Nanobody substitutions at a strand and helix site of an amino-acid acetyltransferase

This site on an amino-acid acetyltransferase from Actinomycetes poses a mixed chemical problem. It offers the polar backbone of a β-strand, hydrophobic side chains between that strand and a helix, and acidic groups farther along the helix. A binder must bury the nonpolar surface without leaving polar groups unpaired. All structures and binding effects described here are computed, and however reasonable they appear, none has been measured.

Target sequence: MATGRILRALPSWFGLEEAVRDYVGDASVLPSYLAVSGSATIGVALVRRHFPESAELHLIAVHPDARGSGAGTLLLNAVEEDLRCAGVRLLQVKTIGASYEHEGYAQTRGFYRARGFLPVAEMRGLVWDGPTLLLVKVIAPDP

Starting nanobody: QVQLQESGGGLVQAGGSLRLSCAASGNIVVLLDMGWYRQAPGKEREFVAAIKTNGGTNYADSVKGRFTISRDNAKNTVYLQMNSLKPEDTAVYYCASTSGAYWGQGTQVTVSS

The two are predicted to dock like this:
């Protein structure tokens, strides 16, 4: 419910209803994280584990009314801390590459870069016809 | 930043009941898998019960059938209903995220014989 509501409020990123339904289905089975303000769910993150050493931030989204609230950072911090405690060392994310001009995705890339994600490669035709930027964050083990 | 506050501890006779609460506060709270842990004097902290954001639960063998963990996500609160209390349950009880990232300050539970 909350995942679908949030994604449908972001049509510039999630304009295809089939894709929204796929994420909603994923939220029922993948590890999920919810940011809540009062009783309202304002953000979601979904994580996919690939190997003991590596995971993927499959989805992270914040409701537009909660932009600038810090919800995205709180979600990412919670994901990273869970993964660190589970022994995961690499967290990847796929986003739209810079050769596709879109101000919203430029902001998304900035969000990841500010939080220590490093670019690995830009590839075309991976998850869509256009460019995909693969970013990876190294998760430090417990001291 | 998640801040956790336990309440509901106290002194109770053996066979009695207590309900512990763990409230998360902040302008924005990330709902996490949460647990209750306890530490008796001179012993290591031990697992009591855990609850996932989707409601799935598990329990230490020593408390199964007597303790129930639950949550109210609208109130950002996790509960531990403790029934049929024994002197061996005497400890400081902590709520925490199961990842270990966030811990409350603890609440004392004392069960007299």
């Amino acid at each position: 419910m909350a995942t679908g509501r949030i994604l449908r409020a972001l049509p510039s990123w999630f304009g295809l209803e089939e894709a929204v339904r796929d994420y909603v289905g994923d939220a029922s089975v993948l590890p999920s994280y919810l940011a809540v303000s009062g009783s309202a769910t304002i953000g979601v993150a979904l994580v996919r584990r690939h190997f003991p050493e590596s995971a993927e931030l499959h989805l992270i989204a914040v409701h537009p009314d909660a932009r600038g609230s810090g919800a995205g950072t709180l979600l990412l911090n919670a994901v990273e801390e869970d993964l660190r405690c589970a022994g995961v060392r690499l967290l990847q994310v796929k986003t739209i590459g810079a050769s596709y001009e879109h101000e919203g995705y430029a902001q998304t890339r900035g969000f990841y870069r500010a939080r220590g994600f490093l670019p690995v490669a830009e590839m075309r035709g991976l998850v869509w016809d256009g460019p995909t930027l693969l970013l990876v964050k190294v998760i430090a083990p417990d001291p | 930043q998640v801040q956790l506050q336990e309440s509901g501890g106290g002194l109770v006779q053996a066979g009695g009941s207590l309900r512990l609460s763990c409230a998360a506060s902040g302008n924005i709270v990330v709902l996490l898998d949460m647990g209750w842990y306890r530490q008796a004097p001179g012993k290591e902290r031990e697992f009591v019960a855990a609850i996932k954001t989707n409601g799935g639960t598990n329990y230490a063998d020593s408390v199964k059938g007597r303790f129930t963990i639950s949550r109210d996500n609208a109130k950002n609160t996790v509960y531990l209903q403790m029934n049929s209390l024994k002197p061996e349950d005497t400890a400081v009880y902590y709520c925490a995220s199961t990842s270990g990232a966030y811990w409350g300050q603890g609440t004392q539970v004392t069960v007299s014989s």

Numbering is sequential along each chain and follows no antibody scheme. In the starting model, binder V29 and L31 in CDR1 form backbone hydrogen bonds with target V36 and L34, while binder I28 and V30 contact the adjoining hydrophobic surface. In CDR3, S99 hydrogen-bonds to target D82 and A101 rests against target E81. Every substitution is in the binder, and each variant is made from and compared with the working design, the best one so far.

(1) I28L+V29P is predicted to be tolerated, with no clear gain, and the working design stays as it is. L28 gives up the contacts of I28 with target I42, S69, A71 and L74. P29 keeps the backbone bond to target V36 and adds packing against L74, while binder D33 gains hydrogen bonds to target S32. These gains may offset the losses.

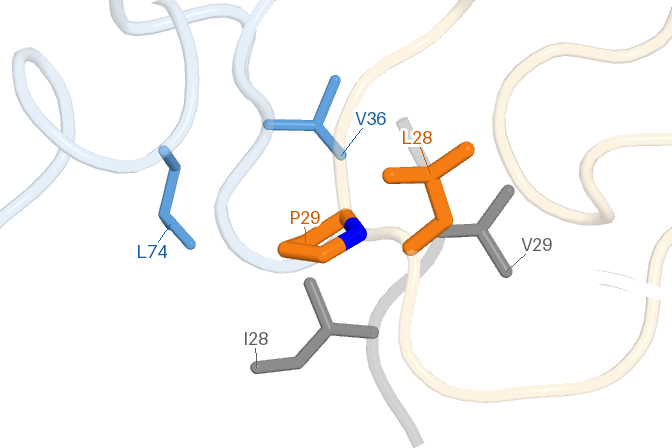
I28L+V29P near target V36 and L74, with the old binder overlaid on the new pose, old side chains gray, new ones orange and target residues blue. The close-ups each come from a single predicted structure, whose polar contacts are dashed; the discussion ignores those that don't recur across predictions.

(2) V29A+L31V is a poorer predicted binder. Both substitutions shorten CDR1 residues that pair with the target strand, where L31 also packs against target L34 and V36. No reliable pose emerges, so reduced hydrophobic burial is only a possible cause.

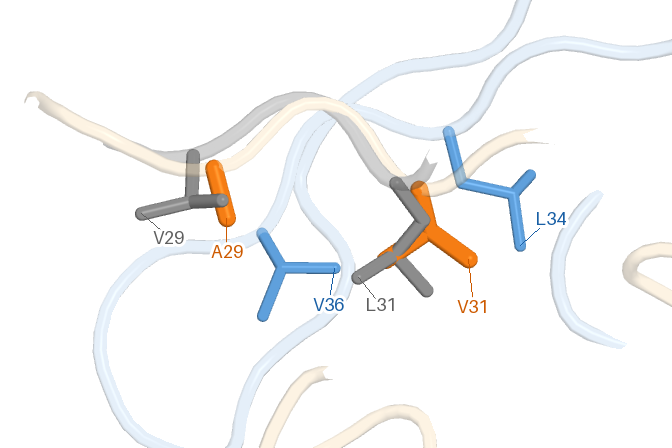
V29A+L31V beside target L34 and V36.

(3) V29A+L31N is predicted to be severely damaging. The complex cannot be modelled with confidence. The alanine is shared with variant 2, so the deeper loss points to N31, whose polar amide probably suits target L34 and V36 less well than a hydrocarbon does.

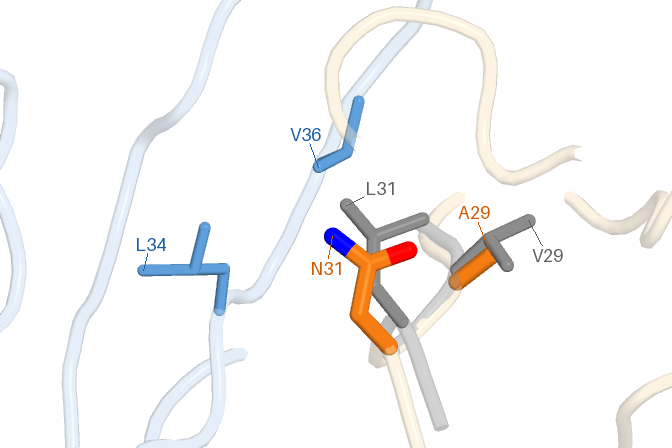
V29A+L31N with target L34 and V36.

(4) I28W+S99L is predicted to impair binding. Tryptophan may be too large for the space among target I42, S69, A71 and L74, and leucine cannot reproduce the serine's hydrogen bond to target D82. With the pose uncertain, neither can be singled out.

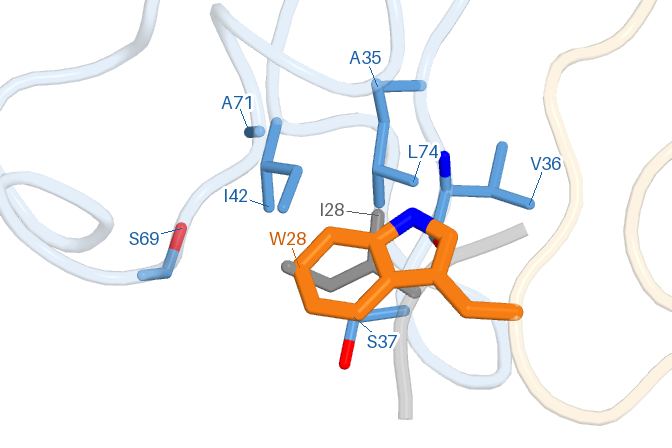
I28W among target A35, V36, S37, I42, S69, A71 and L74.

(5) I28F+L31M gives a poorer predicted binder. F28 retains target I42, S69 and L74 but exchanges A71 for S37. M31 keeps the backbone bond to target L34 and the contact with V36, yet no longer packs against L34. Both side chains remain hydrophobic, which suggests that shape matters too.

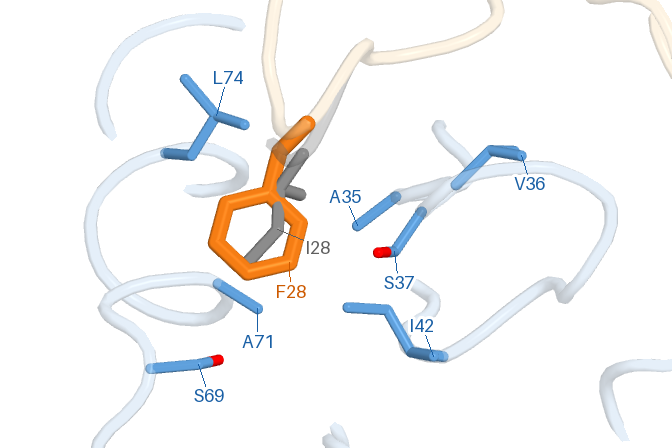
I28F shown with target A35, V36, S37, I42, S69, A71 and L74.

(6) L31F+T53K is predicted to impair binding sharply. It places an aromatic ring at the leucine's position beside target L34 and V36, and a long cation in CDR2, where T53 only grazes target S32. Either could crowd the strand, but no dependable pose is available to show it.

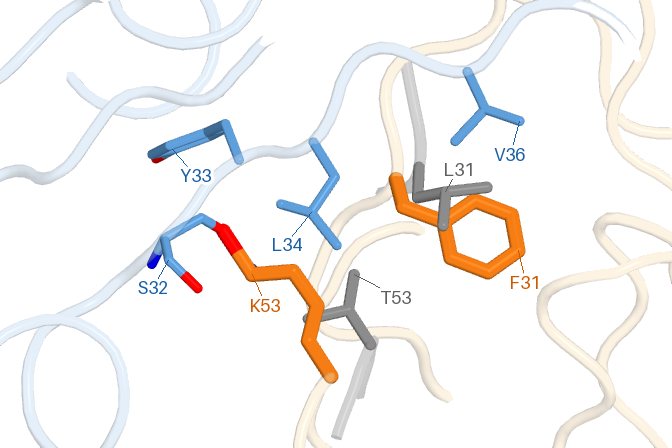
L31F+T53K near target S32, Y33, L34 and V36.

(7) N27D+L31F is predicted to be damaging. N27 lies at the fringe of the interface, just reaching target V36, S37 and G38, and the variant's own pose is unresolved. A second loss involving F31 suggests that the ring fits poorly, although it is never tested alone.

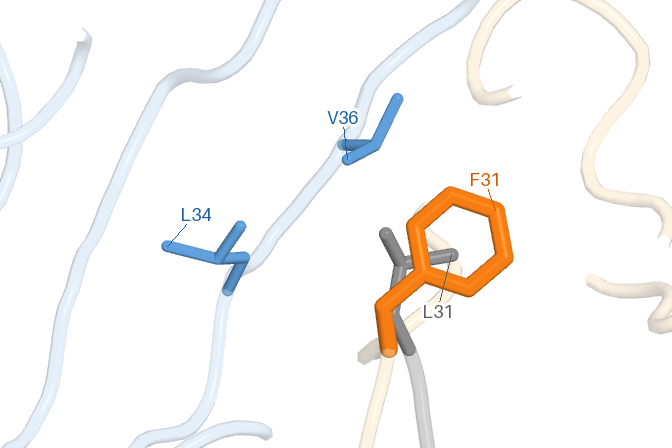
L31F beside target L34 and V36.

(8) V30I+L31I is a better predicted binder and becomes the working design. I30 keeps the valine's contacts with target Y33, L74, L75 and A78 and also reaches A35. I31 preserves the leucine's backbone bond and packing. Binder I28 now touches target A35 as well, and binder T53 meets target L34. The added methylene at position 30 plausibly fills spare room, and β-branched residues favor an extended backbone, but the two contributions cannot be separated.

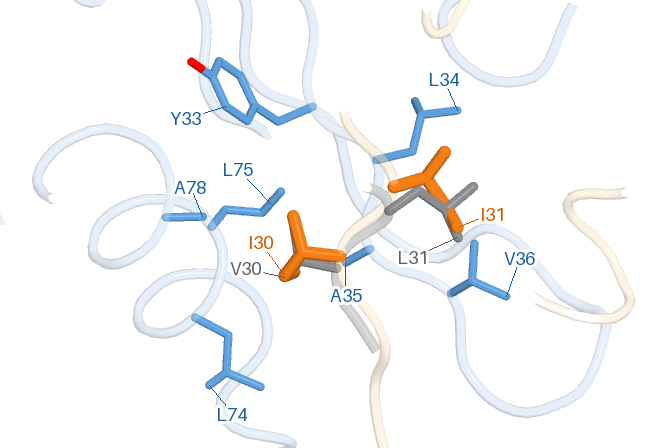
V30I+L31I with target Y33, L34, A35, V36, L74, L75 and A78.

(9) I31V+S99R leaves predicted binding essentially unchanged and is not adopted. V31 retains the backbone bond to target L34 but packs only against V36. In CDR3, R99 replaces the serine's hydrogen bond with a salt bridge to the same target residue, D82, which may compensate. Valine is thus acceptable at position 31 in this setting, raising the possibility that V29A contributes to the loss in variant 2.

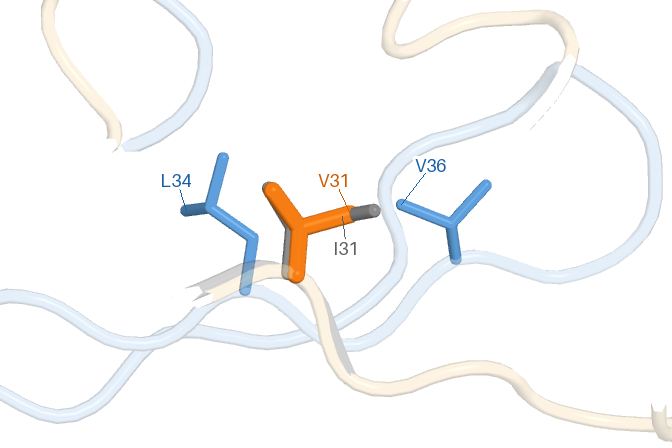
I31V next to target L34 and V36.

(10) S99G+A101V is predicted to be strongly damaging. Glycine removes the hydroxyl that bonds to target D82 and loosens CDR3, while valine adds bulk where A101 sits against target E81 and C85. Both explanations are tentative because the binder finds no convincing placement.

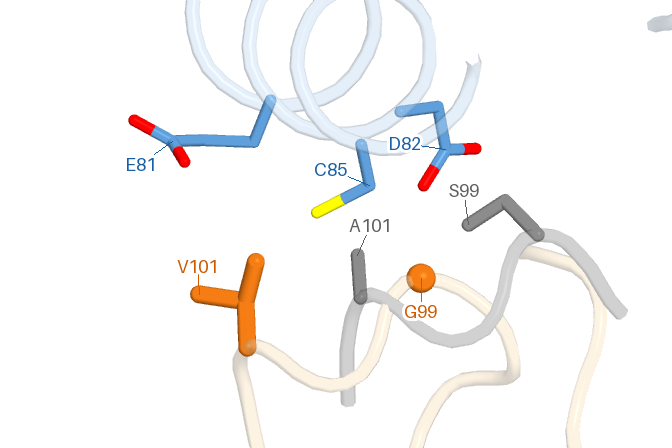
S99G+A101V near target E81, D82 and C85.

(11) I30L+S97E yields a much poorer predicted binder, with no trustworthy pose. Leucine moves the branch point of a side chain that lies between the target's strand and helix. Glutamate brings a negative charge to a CDR3 position that skims target D82, so repulsion may also contribute.

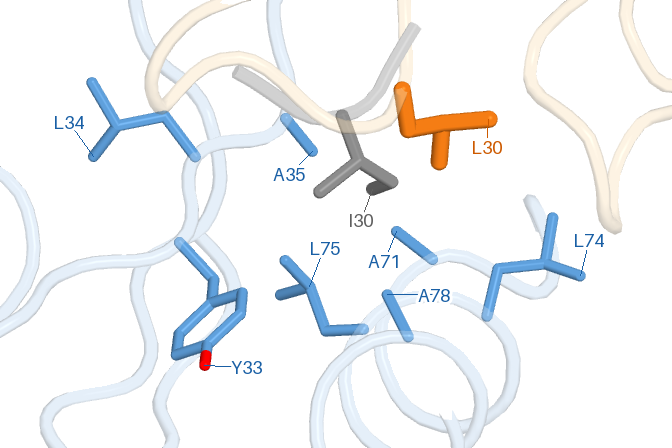
I30L among target Y33, L34, A35, A71, L74, L75 and A78.

(12) I30L+Y102R is predicted to impair binding severely. L30 still contacts target A35, L74 and L75 but loses Y33 and A78. In CDR3, R102 scarcely reaches target E81, against which the tyrosine packs, and binder T53 trades contact with target L34 for a hydrogen bond to S32. Together with variant 11, this suggests that leucine has the wrong shape for position 30.

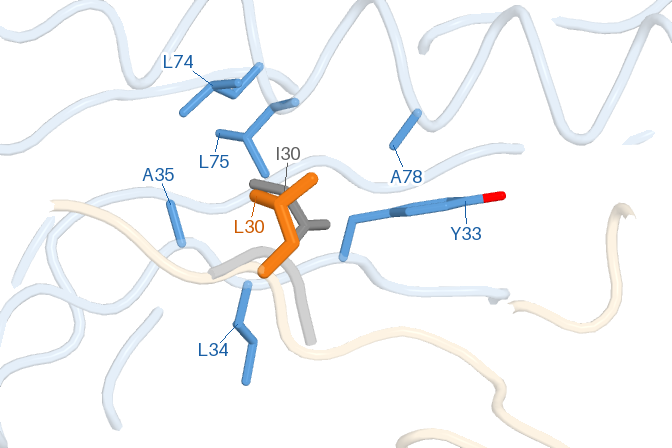
I30L with target Y33, L34, A35, L74, L75 and A78.

(13) N27F+Y102R is predicted to be advantageous, and both substitutions enter the working design. F27, like the asparagine, only brushes target V36, S37 and G38. R102 replaces the tyrosine's packing with a salt bridge to target E81, the likelier source of the gain. Its presence in an improved design also points to I30L as the main liability in variant 12.

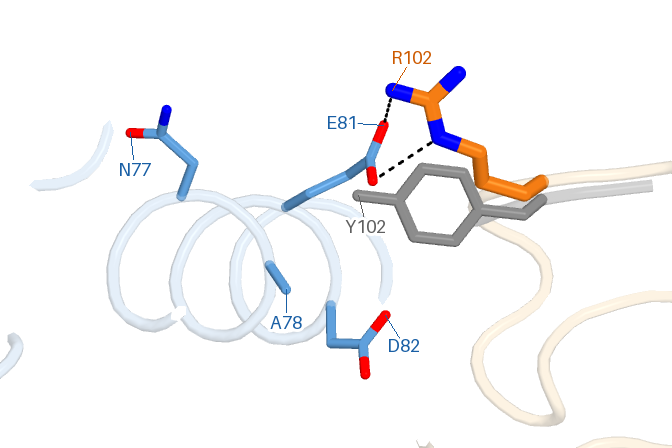
Y102R near target N77, A78, E81 and D82.

(14) I31W+T53E is a far poorer predicted binder. In the working design, I31 packs against target L34 and V36, while T53 contacts target S32 and L34 and hydrogen-bonds to the S32 backbone. A bulky indole and a carboxylate may both be hard to accommodate there, although the new geometry is too uncertain to confirm this.

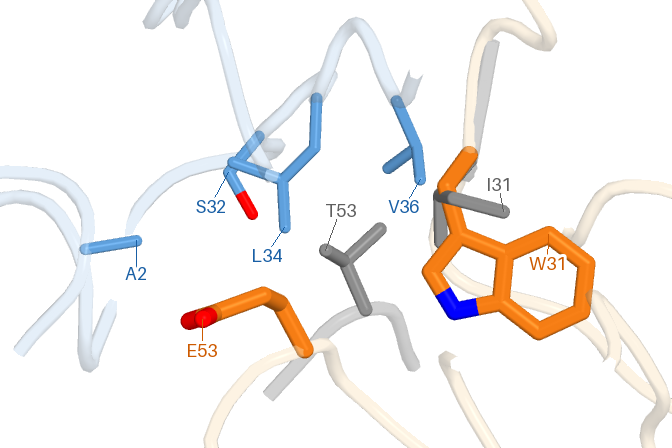
I31W+T53E with target A2, S32, L34 and V36.

(15) L32F+A101M is predicted to be highly damaging. In CDR1, F32 packs against target Y33 as the leucine does, but M101 loses the alanine's contacts with target E81 and C85. Binder I31 also loses its packing on target L34, and T53 its bond to the target S32 backbone. Either larger side chain could be shifting the binder.

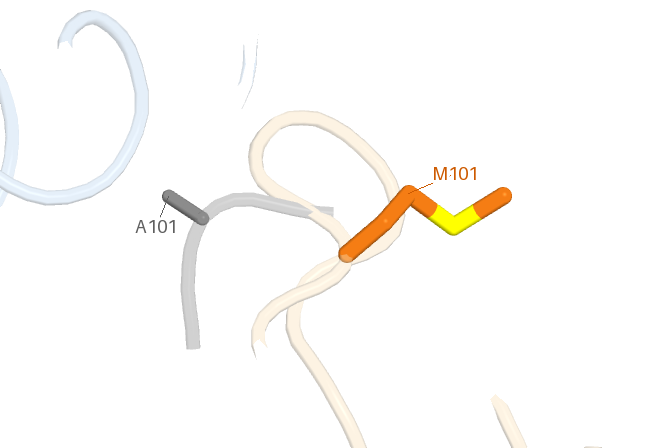
A101M, with the old binder overlaid on the new pose and no target residue close enough to draw.

(16) D33N+S97V is predicted to impair binding greatly. Binder D33 and S97 make only marginal contact with target S32 and D82, respectively, and their replacements make no stable contact. The interface nevertheless rearranges. Binder G26 and I28 gain backbone bonds to target G38 and V36, while S99 loses its bond to target D82, N54 its bond to target S28, and I31 its packing on target L34. The original residues may support the loop conformations indirectly.

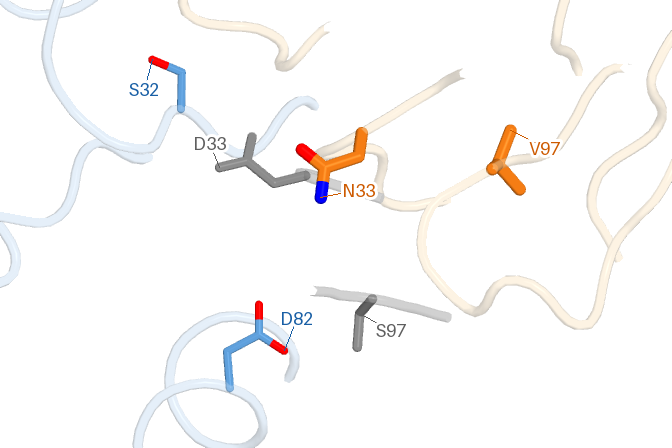
D33N+S97V near target S32 and D82.

(17) F27N+T53V is predicted to improve binding and is carried forward. Position 27 returns to asparagine with the same glancing contacts. V53 gives up the threonine's hydrogen bond to the target S32 backbone but still packs against S32 and L34. A nonpolar group of similar size may suit the neighboring leucine better, though the contacts alone do not explain the gain.

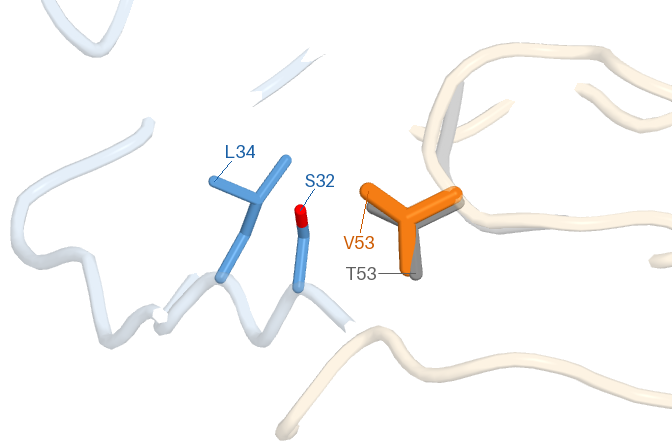
T53V beside target S32 and L34.

The best design overall is variant 17, a far better predicted binder than the starting nanobody, with a confidently modelled interface. It differs from the start by V30I+L31I+T53V+Y102R.

Final nanobody: QVQLQESGGGLVQAGGSLRLSCAASGNIVIILDMGWYRQAPGKEREFVAAIKVNGGTNYADSVKGRFTISRDNAKNTVYLQMNSLKPEDTAVYYCASTSGARWGQGTQVTVSS

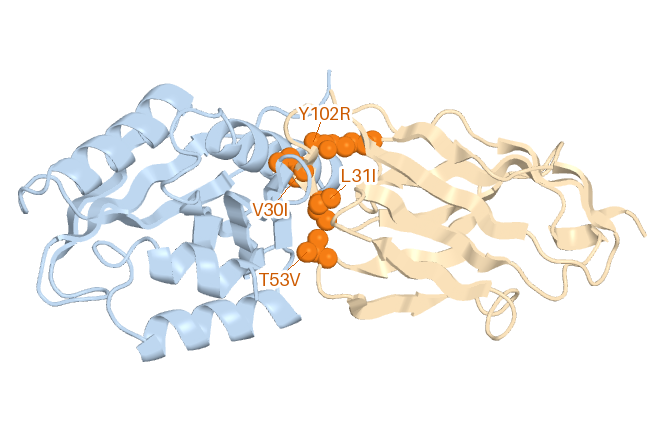
The whole final complex, with the target pale blue, the binder pale orange and side chains that differ from the start as orange spheres.

The predictions favor a binder whose CDR1 pairs with the target strand, through backbone bonds from positions 29 and 31 to target V36 and L34, and covers the adjacent surface with aliphatic side chains. Isoleucine is preferred at position 30, between target Y33, A35, L74, L75 and A78, and at position 31, over target L34 and V36. I28 fits among target A35, I42, S69, A71 and L74, although leucine is tolerated alongside P29. L32 covers target Y33. In CDR2, compact V53 suits target S32 and L34, and N54 bonds to the target S28 backbone.

At the acidic part of the helix, the models favor a hydrogen-bond donor at binder position 99 for target D82, either serine or arginine, and a small alanine at 101. R102 can pair with target E81, although that bridge is not among the main contacts of the final model.

Since all substitutions are tested in pairs, the warnings are inferences. The predictions disfavor aromatic residues at binder positions 28 and 31, asparagine at 31, alanine at 29, leucine at 30, charge at 53, glycine or leucine at 99, added bulk at 101, and replacement of D33 or S97.